# Designing a minibinder against a DUF2147 protein

The target was a DUF2147 domain-containing protein from Pseudomonadota.

Target sequence: MKKHLLTALLVCATLPALAAPKDTVVRHFTAFSSDGENGWRAVIRNNRIELETIKGNEYHRRIPVKRLAYAKGVEFTGKTRFGEVTLNINSQRCRDHNGRMNEFTAKLYYRGKVVKGCAVRGAYGHAPT

Starting binder: QRERRRRLAYNGKKELKKMLKEAGIPYKSITLWYTDDGELIALIVFPNGKTITATIFPTPDGDDVSMYFNYDDNDDDLKSIMRRLFRRRQ

Predicted complex (target, then binder):
Amino acid sequence: MKKHLLTALLVCATLPALAAPKDTVVRHFTAFSSDGENGWRAVIRNNRIELETIKGNEYHRRIPVKRLAYAKGVEFTGKTRFGEVTLNINSQRCRDHNGRMNEFTAKLYYRGKVVKGCAVRGAYGHAPT
Amino acid sequence: QRERRRRLAYNGKKELKKMLKEAGIPYKSITLWYTDDGELIALIVFPNGKTITATIFPTPDGDDVSMYFNYDDNDDDLKSIMRRLFRRRQ
Repeated sequence: MKKHLLTALLVCATLPALAAPKDTVVRHFTAFSSDGENGWRAVIRNNRIELETIKGNEYHRRIPVKRLAYAKGVEFTGKTRFGEVTLNINSQRCRDHNGRMNEFTAKLYYRGKVVKGCAVRGAYGHAPT
Repeated sequence: QRERRRRLAYNGKKELKKMLKEAGIPYKSITLWYTDDGELIALIVFPNGKTITATIFPTPDGDDVSMYFNYDDNDDDLKSIMRRLFRRRQ
């Protein structure tokens, strides 16, 4: 009798904990290619994306993006002169081409292509001197 | 309109110089001009006389710069320069 009530309370307590809001939201990211050959880099900072692509010969310092968060990750969508860019970041560990483990996986959808990479929290811009 | 073009040229030249400096790439000169179609072009001349151009344009909201680079991609020196420009890490 008391054990059934305690069990029910524990189940209810676990349900609220599963639905509890996140206290910390990662809003800044640095994403980069993971294969070493198709170099790309994207930095999310202040609702902007800084985008570099070697094959596109493109550098975009700050493109406005819209953030869409979902259970397993986040997407950032913006536009350049050459079309829509989407950066998808997922909460899954990612091994880069140097064998290092990174906190997130990343996919860059741009100009009709999808390229894979890794991401970390925090915005690493071009080196300020 | 005129101030907007001046600001883009100033910001674009400054950012391009910063990119080259951070990559450790020496250059002889950087010259900017507007085409008749309103495009901002930068010509980068390197010490060996080889060149790269960049088309500089504002981001969609007008607050920052974007660049598209043109170079002879059969030239190994210029290919190396482009890789160094995009490999810089912060």

All structures and binding changes here came from computational modelling, not measurement.

## Mutant 1

The first swap was phenylalanine 57 to threonine, removing a binder strand's ring from the target's His60, Arg81 and Phe82. Predicted binding was much weaker, with no reliable placement of the binder, so the starting design stayed. Threonine was probably too small to cover this patch.

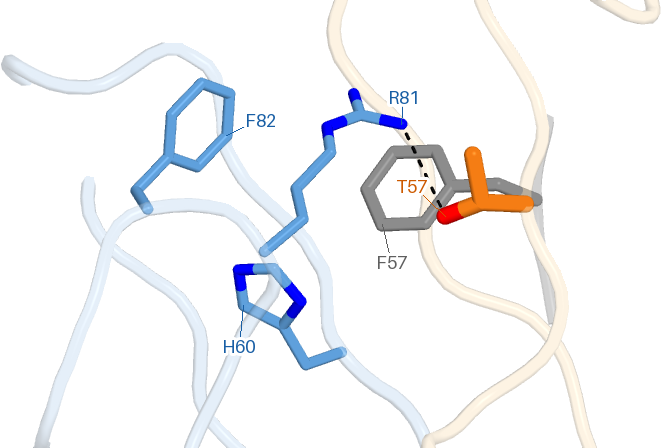
Phenylalanine 57 to threonine, with the old side chain gray, the new one orange, and target His60, Arg81 and Phe82 blue. Here and below, any dashes link polar atoms that lie close in one sampled model; the description keeps to bonds found in a majority of the models.

## Mutant 2

Tyrosine 68 to lysine changed the binder strand that paired with the target, where the ring lay against target Asn57 and Phe82. The swap was predicted to strengthen binding and was kept. Lysine still touched Phe82 and hydrogen-bonded to the target's Gly56 backbone, which apparently outweighed repulsion from nearby target Arg111.

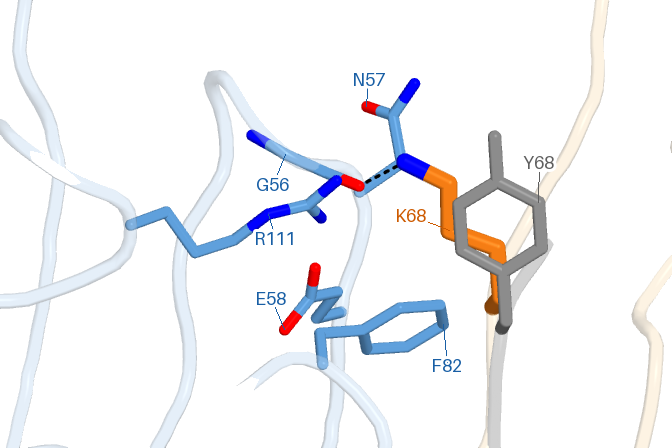
Tyrosine 68 to lysine, near target Gly56, Asn57, Phe82 and Arg111.

## Mutant 3

In the binder's tail, arginine 88 to tryptophan replaced a residue that only grazed target Glu52 and His126. This was expected to enhance affinity and was carried forward. Tryptophan merely brushed Glu52, and two contacts elsewhere disappeared, so the contacts did not explain the gain.

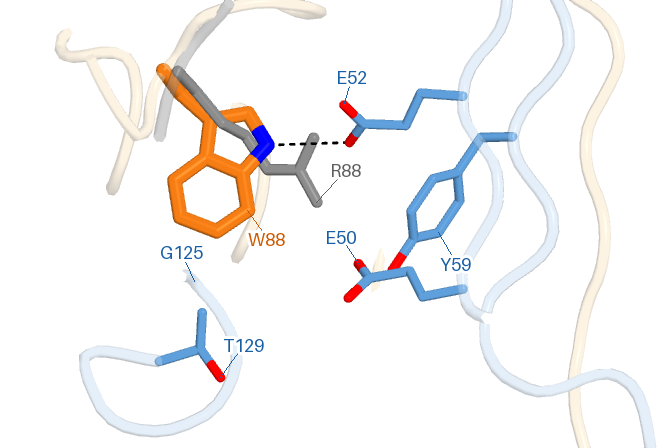
Arginine 88 to tryptophan, near target Glu50, Glu52 and Tyr59.

## Mutant 4

Phenylalanine 57 to tyrosine came with serine 66 to threonine on the pairing strand. The phenylalanine rested on target His60, Arg81 and Phe82, and the serine hydrogen-bonded to His60. The pair was predicted to be neutral and was not kept. Tyrosine retained Arg81 and Phe82, and threonine's hydroxyl preserved the hydrogen bond, so the chemistry changed little.

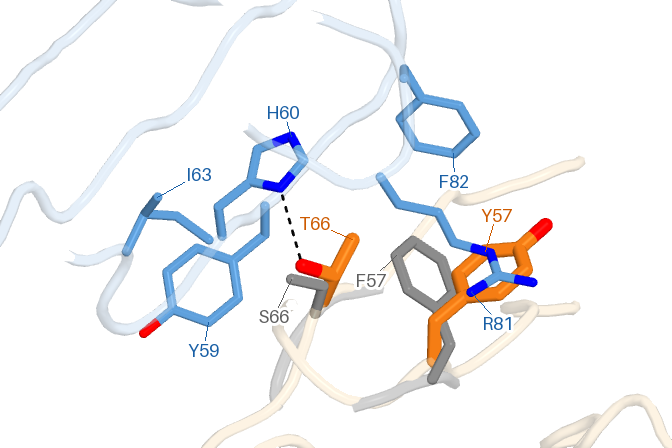
Serine 66 to threonine and phenylalanine 57 to tyrosine, near target His60, Arg81 and Phe82.

## Mutant 5

Tyrosine 10 to arginine, at a first-helix position without lasting target contact, accompanied phenylalanine 57 to tyrosine beside target His60, Arg81 and Phe82. Predicted binding was essentially unchanged, and neither was adopted. Arginine found no steady partner, while the new tyrosine touched Arg81 and Phe82, suggesting that either aromatic ring suited that patch.

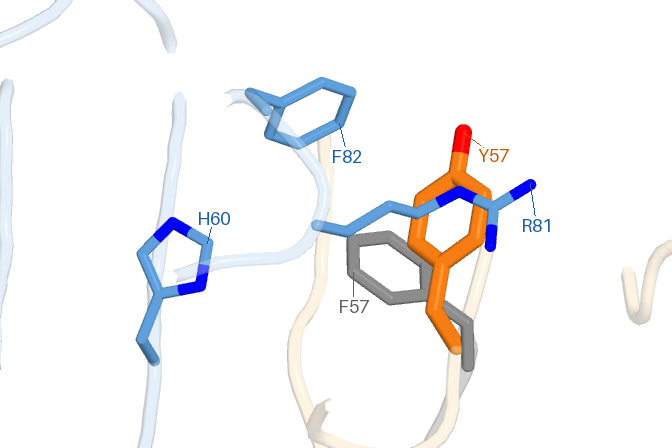
Phenylalanine 57 to tyrosine, near target His60, Arg81 and Phe82.

## Mutant 6

This mutant combined methionine 19 to tyrosine, tryptophan 33 to lysine and serine 66 to threonine. The first-helix methionine touched target Tyr59, the first-strand tryptophan had no steady target partner, and the serine bonded to target His60. The trio was predicted to boost binding and became the best design so far.

Binder Tyr19 kept the Tyr59 contact and added a hydrogen bond to target Glu52. Binder Thr66 preserved the His60 bond, and the lysine stayed off the interface. The extra hydrogen bond was a plausible cause, but no swap was isolated.

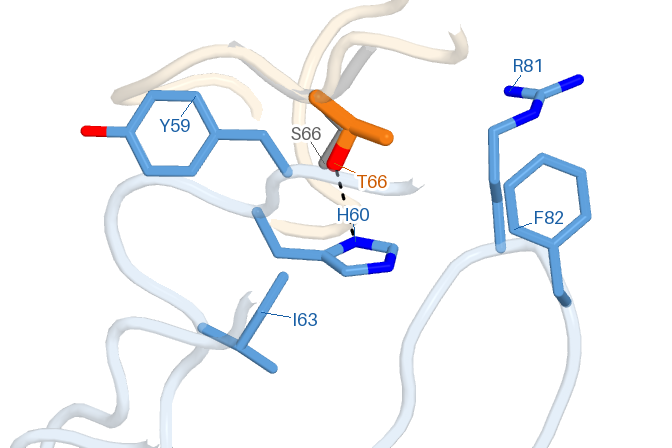
Serine 66 to threonine, near target Tyr59, His60 and Ile63.

## Mutant 7

Lysine 68 to tyrosine reverted the residue that bonded to the target's Gly56 backbone and touched its Phe82. It was predicted to weaken binding greatly, leaving no dependable complex, so lysine stayed. Its flexible, amine-tipped chain probably reached that backbone more easily than a rigid ring could.

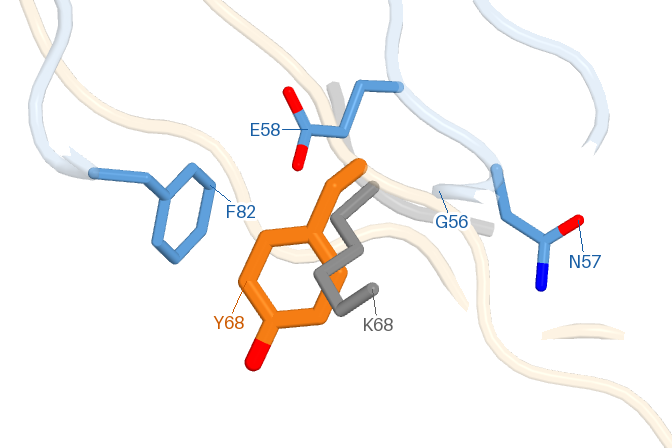
Lysine 68 to tyrosine, near target Gly56, Asn57 and Phe82.

## Mutant 8

Tyrosine 19 to arginine, aspartate 64 to lysine and arginine 89 to glycine came together. The tyrosine engaged target Glu52 and Tyr59, the loop aspartate touched target Arg61 and salt-bridged Arg62, and the tail arginine grazed target His126. The set was predicted to be strongly deleterious and was dropped. No convincing arrangement emerged. Lysine beside two target arginines may have been repelled, though the other swaps could also have contributed.

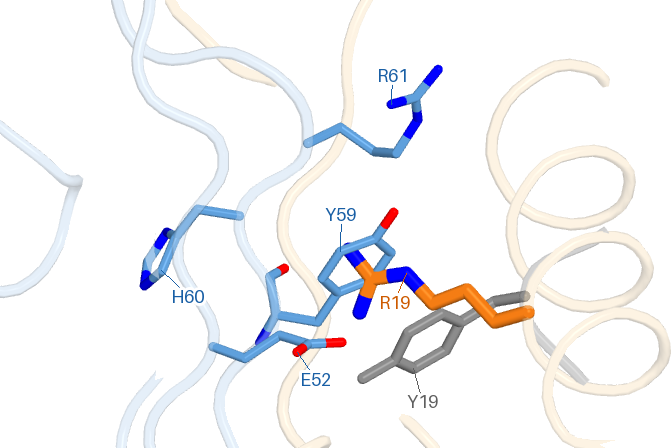
Tyrosine 19 to arginine, overlaid on the earlier design's pose, near target Glu52, Tyr59 and Arg61.

## Mutant 9

Leucine 85 to alanine shortened a second-helix residue that scarcely reached target Glu52. This was expected to reduce affinity sharply and was discarded. The binder could not be placed reliably, which so faint a contact did not explain. Leucine may have supported the binder's own fold.

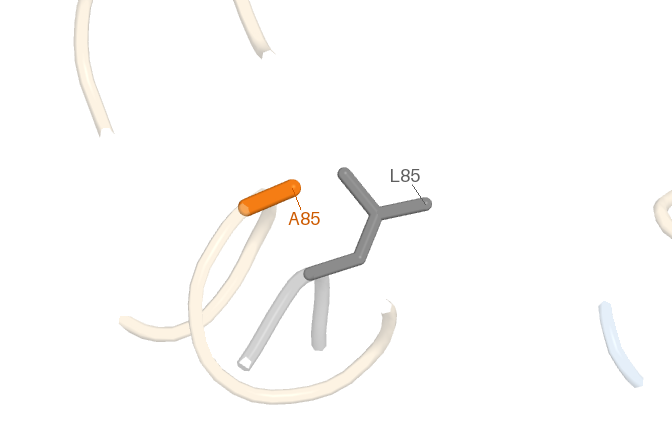
Leucine 85 to alanine, with no target residue close enough to show.

## Mutant 10

Threonine 66 to valine was paired with tryptophan 88 to arginine. The threonine bonded to target His60, and the tryptophan now lay against target Phe32, Trp40, Arg41 and Ala127. Predicted binding was far weaker, without a trustworthy complex, and both were rejected. Valine lacked the hydrogen-bonding hydroxyl, and arginine might have been repelled by Arg41, so either could have mattered.

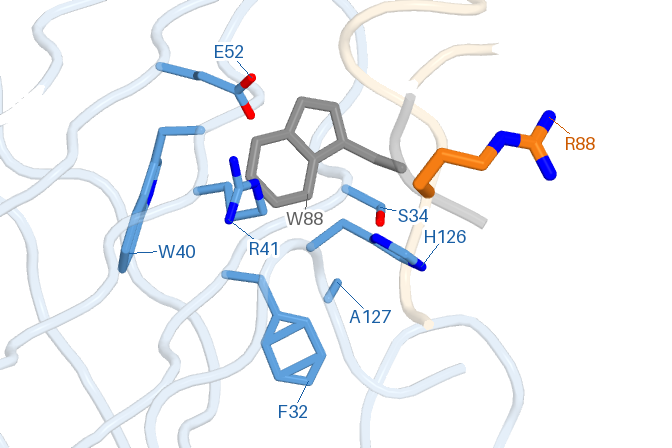
Tryptophan 88 to arginine, overlaid on the earlier design's pose, near target Phe32, Trp40 and Arg41.

## Mutant 11

Phenylalanine 57 to tyrosine returned alongside aspartate 64 to glutamine. The phenylalanine now touched only target Arg81, while the aspartate met target Arg61 and salt-bridged Arg62. Predicted to be beneficial, the pair became the best design so far.

Tyrosine reached target Arg81 and Phe82, and glutamine leaned on target Pro64. Some contacts vanished, but binder Glu22 gained a salt bridge to target Arg61, and binder Asp63 a backbone hydrogen bond to target Arg62. The tyrosine's earlier neutral pairings hinted at a glutamine-driven loop adjustment, although glutamine was never tested alone.

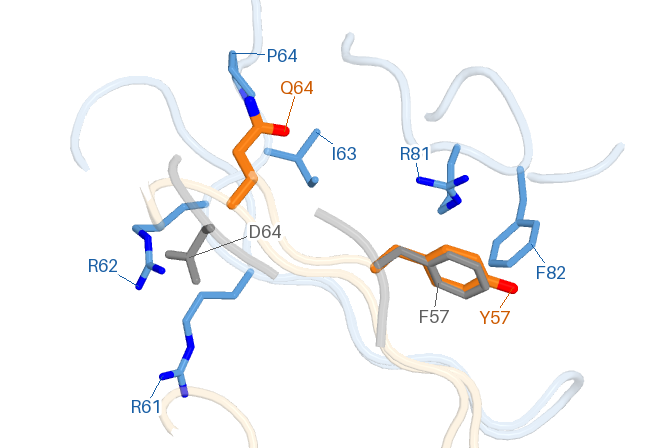
Aspartate 64 to glutamine and phenylalanine 57 to tyrosine, near target Arg62, Pro64, Arg81 and Phe82.

## Mutant 12

Phenylalanine 86 to valine replaced a second-helix ring lying against target Glu52, Asn57 and Glu58. The swap was predicted to diminish binding greatly and was not kept. Valine touched target Trp40, Glu52 and Ile54 instead. Despite new contacts elsewhere, it probably could not replace the ring's broad surface.

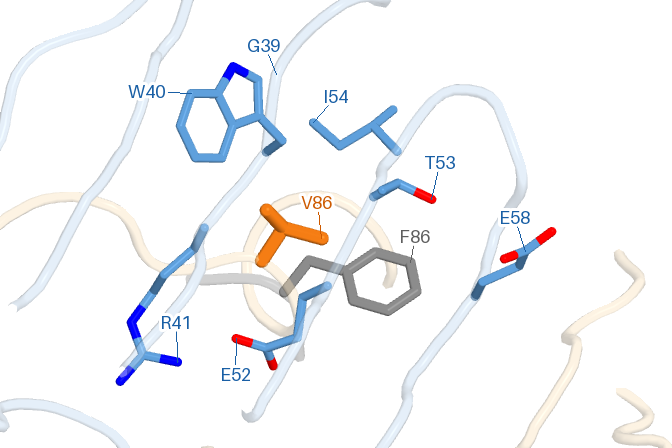
Phenylalanine 86 to valine, near target Trp40, Glu52, Ile54 and Glu58.

## Mutant 13

Phenylalanine 86 to arginine came with tryptophan 88 to arginine. The phenylalanine touched target Glu52, Asn57 and Glu58, and the tryptophan now covered target Gly39, Trp40 and Ile54. Predicted binding was much weaker, so both rings stayed. Binder Arg86 touched only Ile54, and binder Arg88 skimmed target Arg41, suggesting that flexible, charged chains fitted this partly hydrophobic surface poorly.

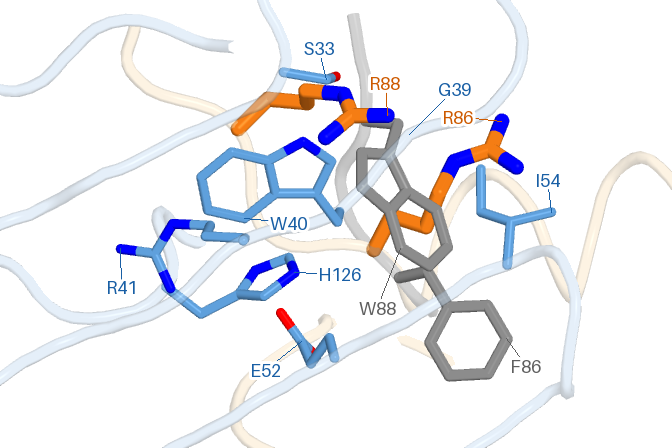
Tryptophan 88 to arginine and phenylalanine 86 to arginine, with the old binder overlaid on the new pose, near target Trp40, Arg41 and Ile54.

## Mutant 14

Phenylalanine 69 to leucine, on the pairing strand, joined arginine 87 to valine in the tail. The phenylalanine's backbone bonded to target Asn57. The arginine salt-bridged the target's Glu50 and Glu52, bonded to its Gly125 backbone and touched its His126. The pair was expected to reduce affinity and was dropped. Leucine kept the backbone bonds, whereas valine only brushed His126, making the lost polar contacts a likely but unproven cause.

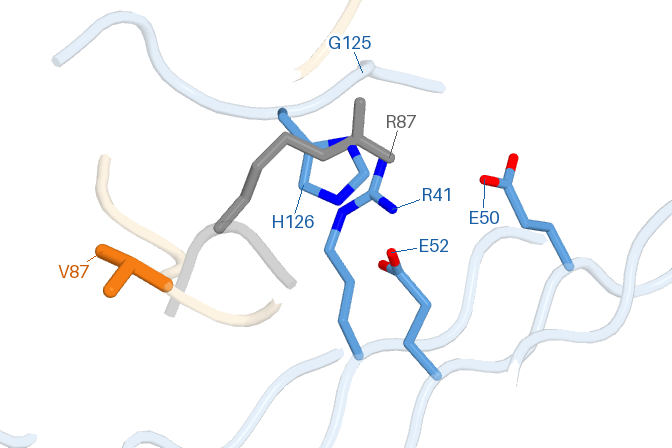
Arginine 87 to valine, near target Glu50, Glu52, Gly125 and His126.

## Mutant 15

Tyrosine 19 to methionine and tryptophan 88 to arginine restored two starting residues. The tyrosine engaged target Glu52 and Tyr59, and the tryptophan target Gly39, Trp40 and Ile54. Together they were predicted to weaken binding substantially, and neither was retained. Methionine kept Tyr59 but lost the Glu52 hydrogen bond, while arginine traded the ring's packing for a bond to the target's Gly36 backbone. Either loss might have been responsible.

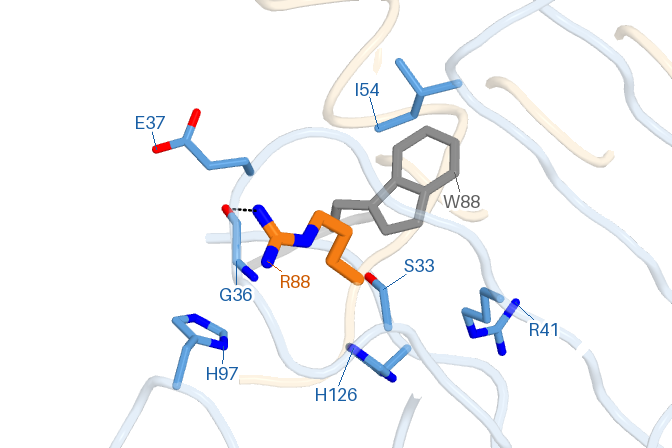
Tryptophan 88 to arginine, near target Gly36, Arg41 and Ile54.

## Mutant 16

Glutamate 22 to tryptophan accompanied lysine 68 to tyrosine. The first-helix glutamate salt-bridged target Arg61 while sitting near target Glu50, and the lysine bonded to target Gly56. The mutant was predicted to be highly deleterious and was set aside. It gave no reliable complex, echoing the lysine reversion alone, so tryptophan's effect remained unclear.

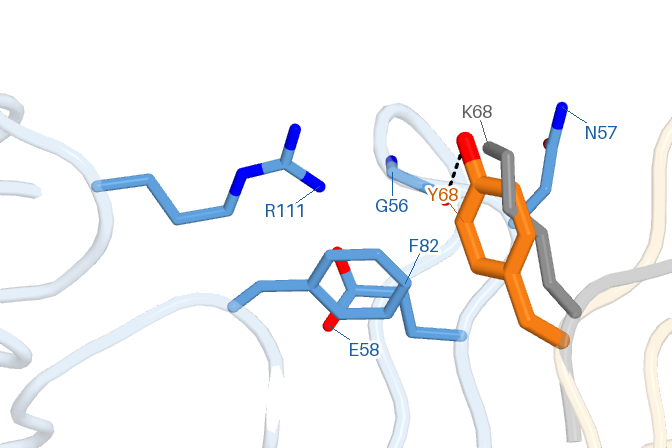
Lysine 68 to tyrosine, near target Gly56, Phe82 and Arg111.

## What the predictions favored

Mutant 11 was the overall best, with far stronger predicted binding than the start. It carried Tyr19, Lys33, Tyr57, Gln64, Thr66, Lys68 and Trp88.

Final binder: QRERRRRLAYNGKKELKKYLKEAGIPYKSITLKYTDDGELIALIVFPNGKTITATIYPTPDGDQVTMKFNYDDNDDDLKSIMRRLFRWRQ

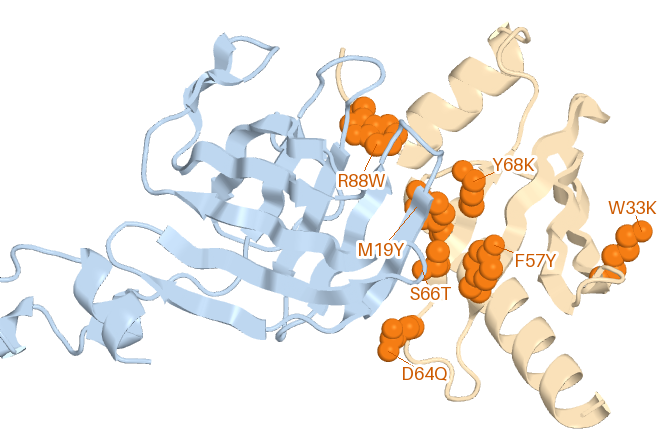
The final complex, with the target pale blue, the binder pale orange and changed side chains as orange spheres.

The predictions favored a binder strand whose Val65, Met67 and Phe69 paired backbone to backbone with target Arg61, Tyr59 and Asn57. Along it, they favored lysine at 68 for target Gly56 and accepted serine or threonine at 66 for target His60.

Around that strand, the preferred design placed aromatic rings at 57 against target Arg81 and Phe82, at 86 against target Glu52, Asn57 and Glu58, and at 88 against target Trp40 and Ile54. Combined swaps gave less direct support to the binder's hydrogen-bonding Tyr19, uncharged Gln64 and salt-bridging Arg87.

The predictions argued against small side chains at binder positions 57, 85 and 86, tyrosine at 68 and arginine at 88.